Biochemist: The target is a LysR family transcriptional regulator from Gammaproteobacteria, possibly just one domain: MQHELSAISIFVTVVEAGSFVKAAEQLHLTRSAISKNIARLEDQLGVALFKRTTRSLSMTDEGALFYEHSRRALSEISVHDKFHRTLILSGFCLLKIAKIS

The starting minibinder is: SEEEIERLKLVIITLLAQLRALISLARRYDRRGNEEKARRIRRSARSIRDQIREIERVVRELERA

This is the structural model for those sequences.
């Protein structure tokens, strides 16, 4: 359960930052940790979220669909301040705090 | 505790989003005639639905405590 919250937040951060490097910096994680969390999410869902290219970040069609649903869910959580604080206390995503400011 | 209940409810919200996305994908694969992928996606959807039900059971138990 904890991993699923982290993986979704990491996925959304990667998409919005536009690169694994920027997401790693924003989340204070290694690129390896981000890749592992994305791979775990892909395995759980049974779909690839990013295309496997060597140079650029590119979402699959499945990835784009999951981003839309994940962003909507996280936005609903952010609108409900009570749930937002619970995510902060659980260490769900420190980047969400910085971006909301 | 109240904090744990709220955390579990946030997990349910994110799992519901994943479930909705998987249902949409399965329908898309069915329309394209890709029965193998549709079947695999529905298996993933069932697993997520089972996780939601398990978490809902835990939340109900914690609310009675």
């Amino acid at each position: 359960m904890q991993h699923e919250l982290s993986a979704i937040s990491i996925f959304v951060t990667v998409v919005e930052a536009g690169s694994f490097v920027k997401a790693a910096e924003q989340l204070h994680l290694t690129r390896s940790a981000i890749s592992k969390n994305i791979a775990r999410l892909e395995d759980q869902l049974g779909v690839a979220l990013f295309k496997r290219t060597t140079r650029s970040l590119s979402m699959t069609d499945e990835g784009a669909l999951f981003y839309e649903h994940s962003r909507r869910a996280l936005s609903e959580i952010s609108v409900h301040d009570k749930f937002h604080r619970t995510l902060i206390l659980s260490g769900f995503c420190l980047l969400k705090i910085a971006k909301i400011s | 505790s109240e904090e744990e209940i709220e955390r579990l409810k946030l997990v349910i919200i994110t799992l519901l989003a994943q479930l909705r996305a998987l249902i949409s994908l399965a329908r898309r694969y069915d329309r394209r005639g890709n029965e193998e992928k549709a079947r695999r996606i529905r298996r993933s959807a069932r697993s997520i639905r089972d996780q939601i039900r398990e978490i809902e059971r835990v939340v109900r138990e914690l609310e009675r405590a």

Where do they meet?

Structural biologist: The binder's first helix lies along a largely hydrophobic surface including target I8, L45, F66 and I77, with acidic E62 toward one end. Its second helix touches target L45. All structures and binding effects here are computed, not measured.

Biochemist: Take the binder mutations E6D/I13K. E6 has no steady contact, and I13 rests on target I77.

Structural biologist: This variant is predicted to bind worse, with no reliable pose. A charged lysine may be a poor partner for that isoleucine.

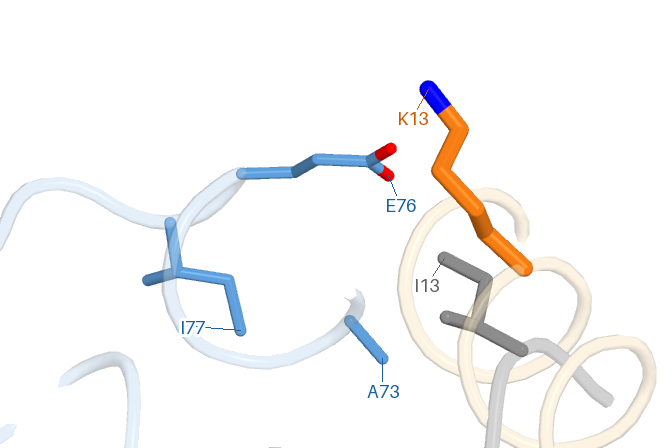
I13K near target A73, E76 and I77, with old side chains gray, new ones orange and target residues blue in all close-ups. Here and below, any dashes link polar atoms that lie close in one sampled model; only those that persist from model to model count as bonds in the text.

Biochemist: And E6D alone, shortening that contact-free glutamate?

Structural biologist: Predicted binding is about the same. The pose shifts, D6 grazes target T86, and binder L10 leaves target F83. That points to I13K as the previous variant's problem.

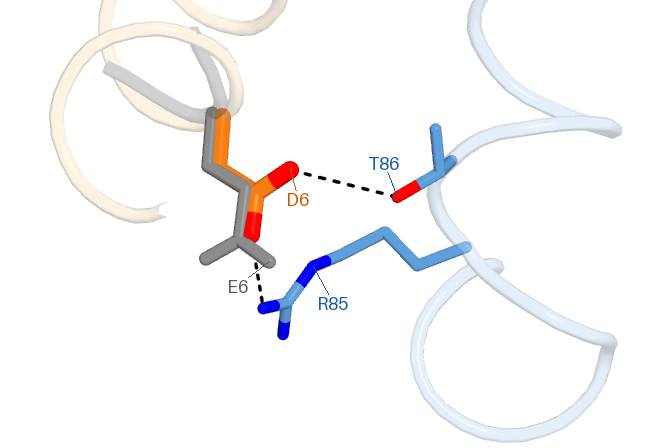
E6D near target R85 and T86, with the old binder laid onto the new pose.

Biochemist: What about T14N/Q18E? T14 grazes target L5, I8 and I77, while Q18 sits against target I8, L45 and F66.

Structural biologist: The pair is predicted to bind worse, and its placement is uncertain. Burying a charge at 18 could be costly, though neither mutation is isolated.

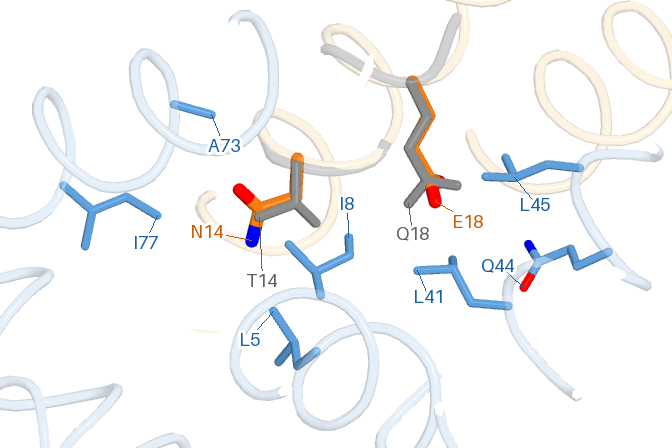
T14N/Q18E near target L5, I8, L45 and I77, with the variant laid onto the earlier pose.

Biochemist: In A17L/L25Q, A17 lightly touches target H69 and A73, and L25 lies against target E62 and L65.

Structural biologist: It is predicted to bind worse, without a dependable pose. Leucine may fit poorly at 17, or glutamine may be too polar at 25.

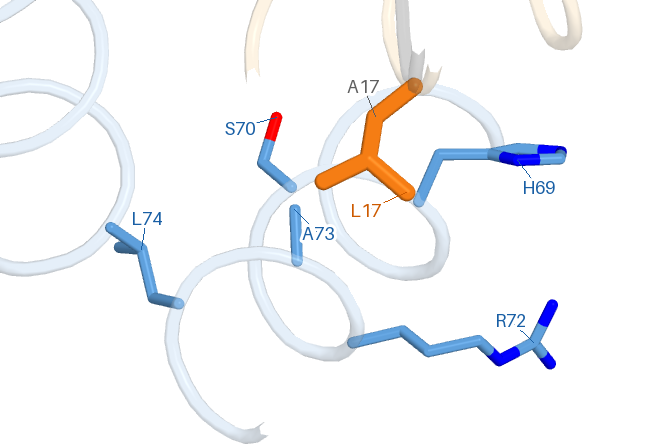
A17L near target H69, S70 and A73, with the variant laid onto the earlier pose.

Biochemist: How about L10W/S44W? L10 contacts target I77, F83 and T86. S44 touches target L45 and hydrogen-bonds to its backbone.

Structural biologist: Predicted binding is worse, and no clear pose emerges. Either tryptophan might be too bulky.

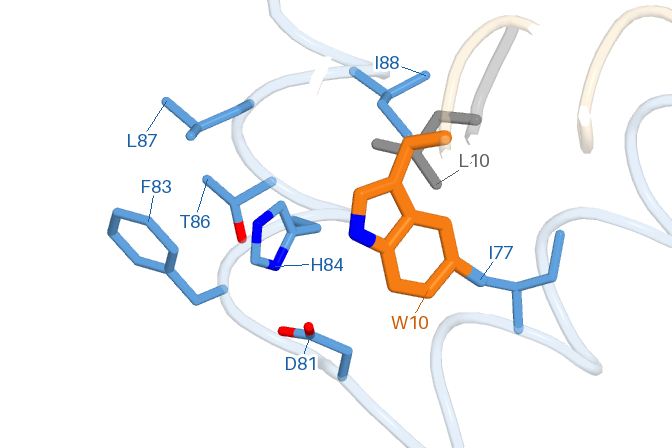
L10W near target I77, F83 and T86.

Biochemist: And A21L/R28E? A21 nestles against target F66 and H69, and R28 brushes target D61 and L65.

Structural biologist: This is also predicted to bind worse, with no trustworthy pose. Leucine could crowd the rings, or glutamate could repel target D61.

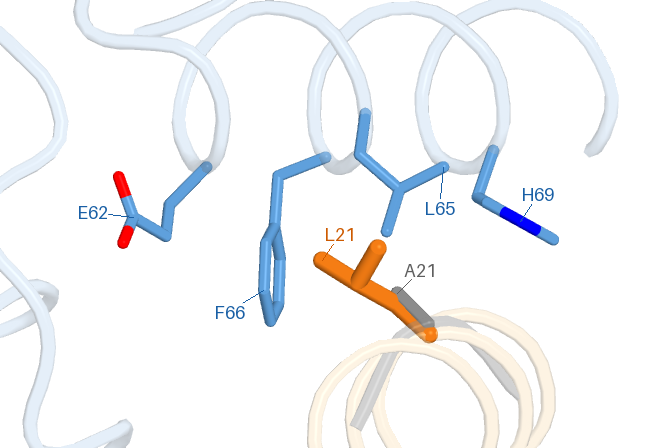
A21L near target F66 and H69, with the variant laid onto the earlier pose.

Biochemist: A17I/L25M changes the alanine grazing target H69 and A73, and the leucine against target E62 and L65.

Structural biologist: It is predicted to bind far better and becomes the running best. I17 packs against target I8, F66 and A73, while M25 adds target F66 to leucine's partners. The pose shifts, taking binder L10 and I13 off target I77. Branched isoleucine and flexible methionine probably fill this hydrophobic surface more fully, but they share the credit.

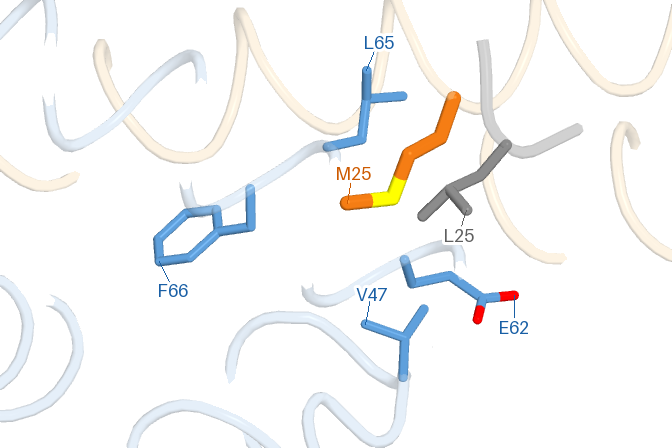
L25M near target V47, E62, L65 and F66.

Biochemist: On that design, what does A21G do to the alanine against target F66 and H69?

Structural biologist: The variant is predicted to bind far worse. Glycine hardly reaches either ring, and binder T14 loses target L5. The missing methyl group probably leaves a gap, and glycine may also loosen the helix.

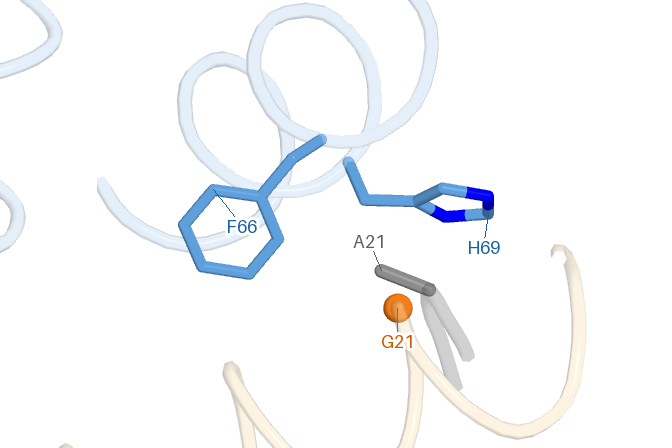
A21G near target F66 and H69.

Biochemist: What about R7L? In the running best, R7 leans on target M1.

Structural biologist: Predicted binding is worse. The pose shifts, and L7 only skims target Q2. Arginine's reach may help here.

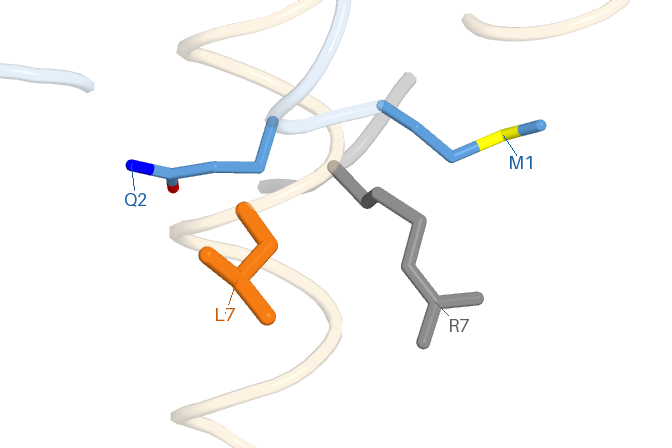
R7L near target M1 and Q2.

Biochemist: And E2K/S24N? E2 has no steady partner, and S24 touches target H69.

Structural biologist: This one is predicted to bind far worse. K2 stays free and N24 hydrogen-bonds to target H69, but the pose moves and binder T14 loses target L5. A new hydrogen bond need not mean a better fit overall.

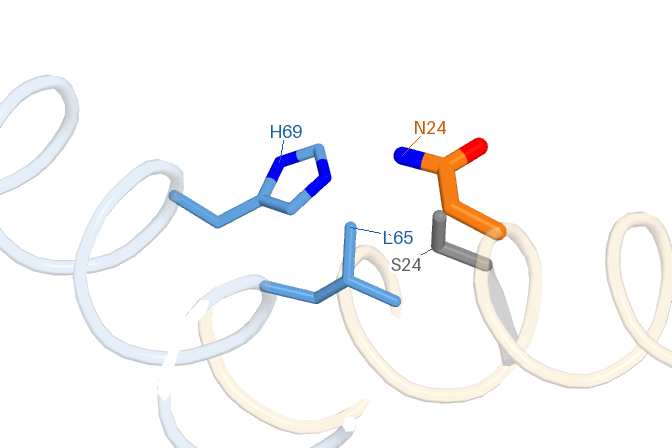
S24N near target L65 and H69.

Biochemist: R7F/L8F replaces the arginine on target M1 and a leucine that just brushes it.

Structural biologist: It is predicted to bind worse. In the shifted pose, neither phenylalanine finds a steady partner, so the extra hydrophobic surface seems wasted.

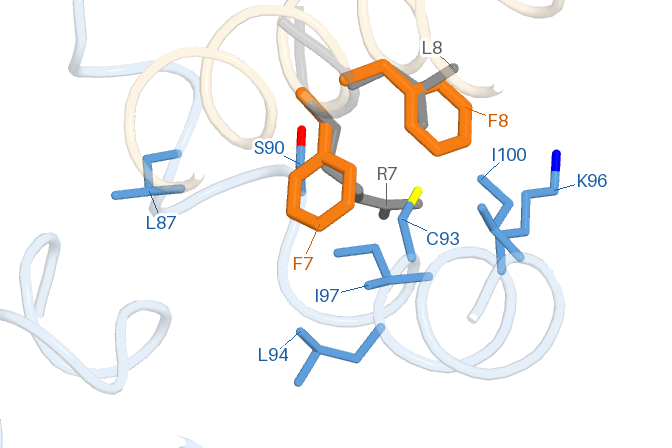
R7F/L8F with target L87, S90, L94 and I97, and the old binder laid onto the new pose.

Biochemist: How about E2Q/T14V? E2 is free, while T14 lies against target E4 and L5.

Structural biologist: Predicted binding is worse. The pose shifts, yet V14 keeps both partners, Q2 remains free, and binder Q18 gains a hydrogen bond to target Q44. The contacts don't explain the decline.

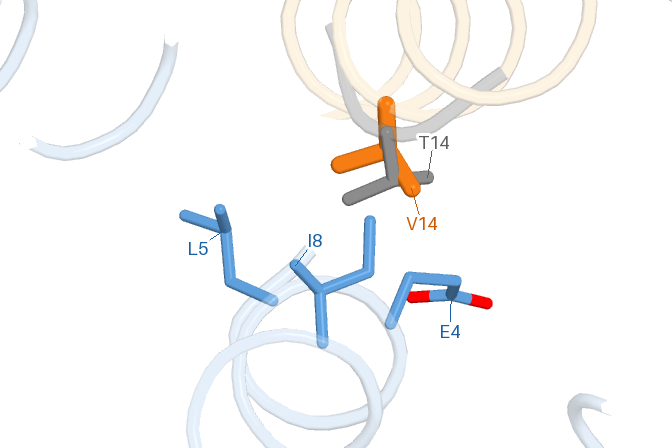
T14V near target E4, L5 and I8.

Biochemist: And R20W/I48V? R20 touches target A98 and sits near the like charge of target R72. I48 grazes target Q44.

Structural biologist: The pair is predicted to bind far worse. The pose moves, W20 only brushes target H69, and V48 has no steady contact. Lost packing may outweigh any relief from repulsion.

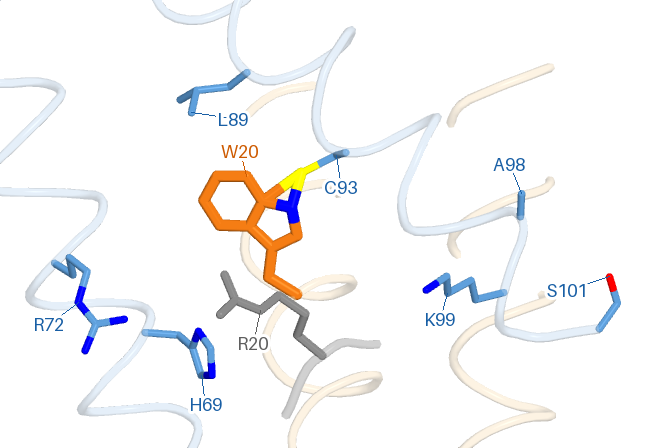
R20W near target H69, R72 and A98.

Biochemist: E2R/A21G changes the free glutamate and the alanine against target F66 and H69.

Structural biologist: It is predicted to bind far worse. R2 finds no partner, and G21 merely skims target H69. Given A21G's effect alone, glycine is probably sufficient explanation.

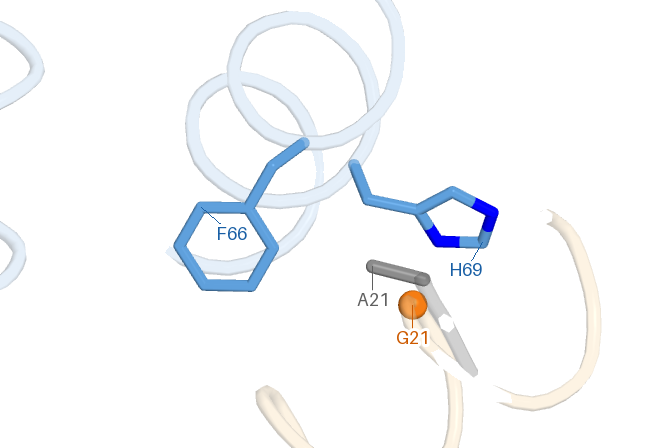
A21G near target F66 and H69.

Biochemist: What about L10G/Q18L? L10 now grazes target I88, and Q18 sits against target L41, L45 and F66.

Structural biologist: Predicted binding is far worse, with no reliable pose. Glycine may destabilize the helix, or leucine may lack glutamine's fit despite the hydrophobic surroundings.

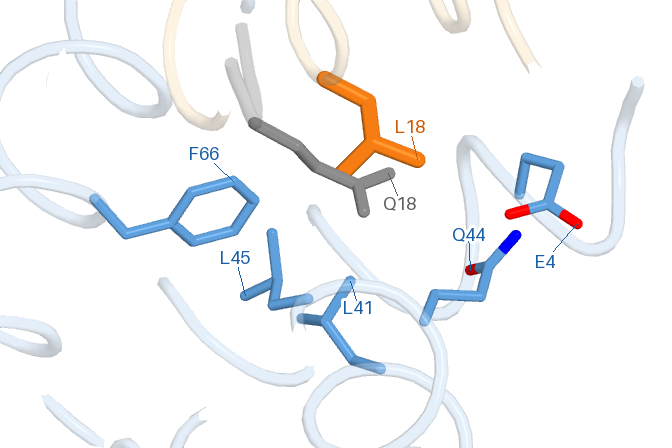
Q18L near target L41, L45 and F66.

Biochemist: And T14D, replacing the threonine against target E4 and L5?

Structural biologist: This is predicted to bind better and becomes the running best. D14 hydrogen-bonds to target S6 and touches target I8. As the pose shifts, binder L10 and I13 meet target R85, and binder I12 meets target L89. The carboxylate may anchor this arrangement. Valine cannot make that bond, while asparagine could, but appeared only with Q18E on the starting design.

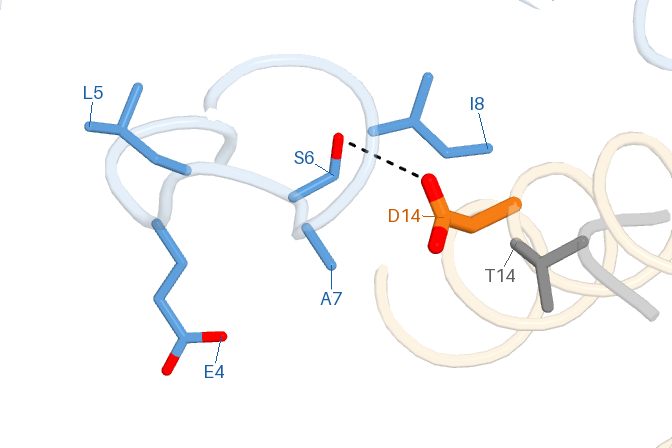
T14D near target E4, L5, S6 and I8.

Biochemist: How about S24L/M25F? S24 now hydrogen-bonds to target H69, and M25 contacts target E62, L65 and F66.

Structural biologist: The variant is predicted to bind worse. F25 adds target V47, but L24 loses the hydrogen bond and hardly touches H69. Binder Q18 also leaves target F66, and binder S44 loses its bond to target L45. The larger side chains may disturb neighboring contacts.

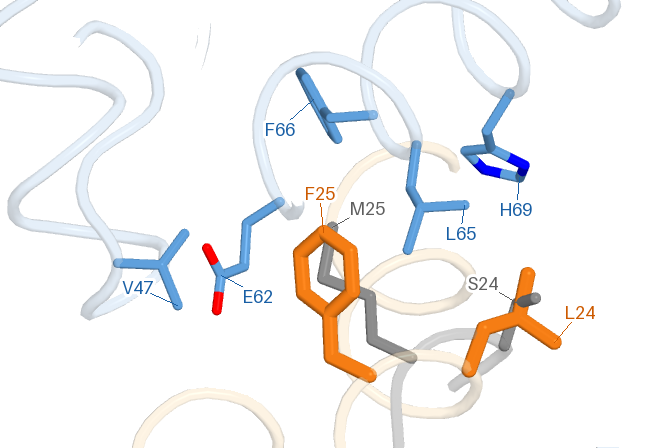
S24L/M25F near target V47, E62, L65, F66 and H69.

Biochemist: And I41A/S44T, in the second helix? I41 rests on target V47, and S44 hydrogen-bonds to the backbone of target L45.

Structural biologist: It is predicted to bind better and is carried forward. A41 has no steady contact, and T44 packs against target L45 in place of the hydrogen bond. Binder M25 trades target F66 for V47, while binder I17 gains target F66 and binder R28 gains target L65. Alanine may make room for methionine, though neither mutation is isolated.

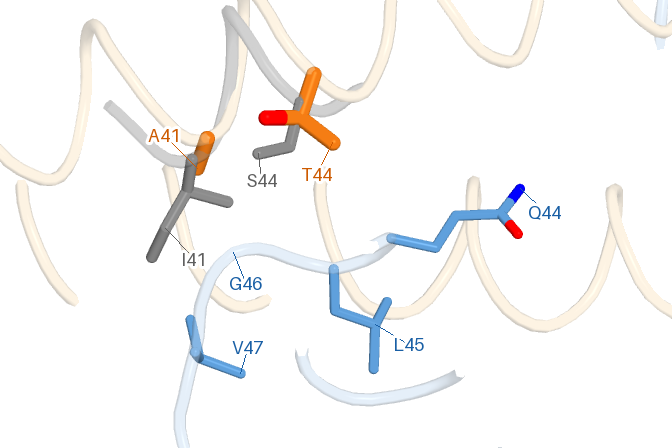
I41A/S44T near target Q44, L45, G46 and V47.

Biochemist: Which design is best overall?

Structural biologist: The one carrying T14D/A17I/L25M/I41A/S44T, which has a confidently modelled interface and is predicted to bind far better than the start: SEEEIERLKLVIIDLLIQLRALISMARRYDRRGNEEKARRARRTARSIRDQIREIERVVRELERA

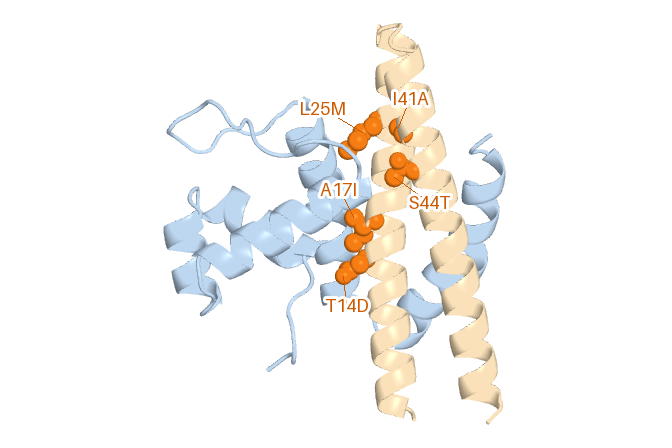
The final complex, with the target pale blue, the binder pale orange and side chains that differ from the start as orange spheres.

Biochemist: So what does this target want from a binder?

Structural biologist: The predictions favor a closely fitted first helix: isoleucine at 17 against target I8, F66 and A73, alanine at 21 against target F66 and H69, and methionine at 25 against target V47, E62 and L65. Binder Q18 and L22 cover target L45, and binder I13 reaches target I77, R85 and L89.

Polar contacts accompany that core: binder D14 with target S6, binder S24 with target H69, binder Y29 with target E62, and a salt bridge from binder R32 to target D61. On the second helix, the predictions favor alanine at 41 paired with threonine at 44, while binder R42, A45, R46 and R49 lie against target I100.

They argue against glycine at 21, leucine at 7 and probably lysine at 13. With less certainty, since those mutations came in pairs, they also discourage replacing Q18 or S24, or adding bulky aromatics at 7, 8, 10, 20, 25 or 44.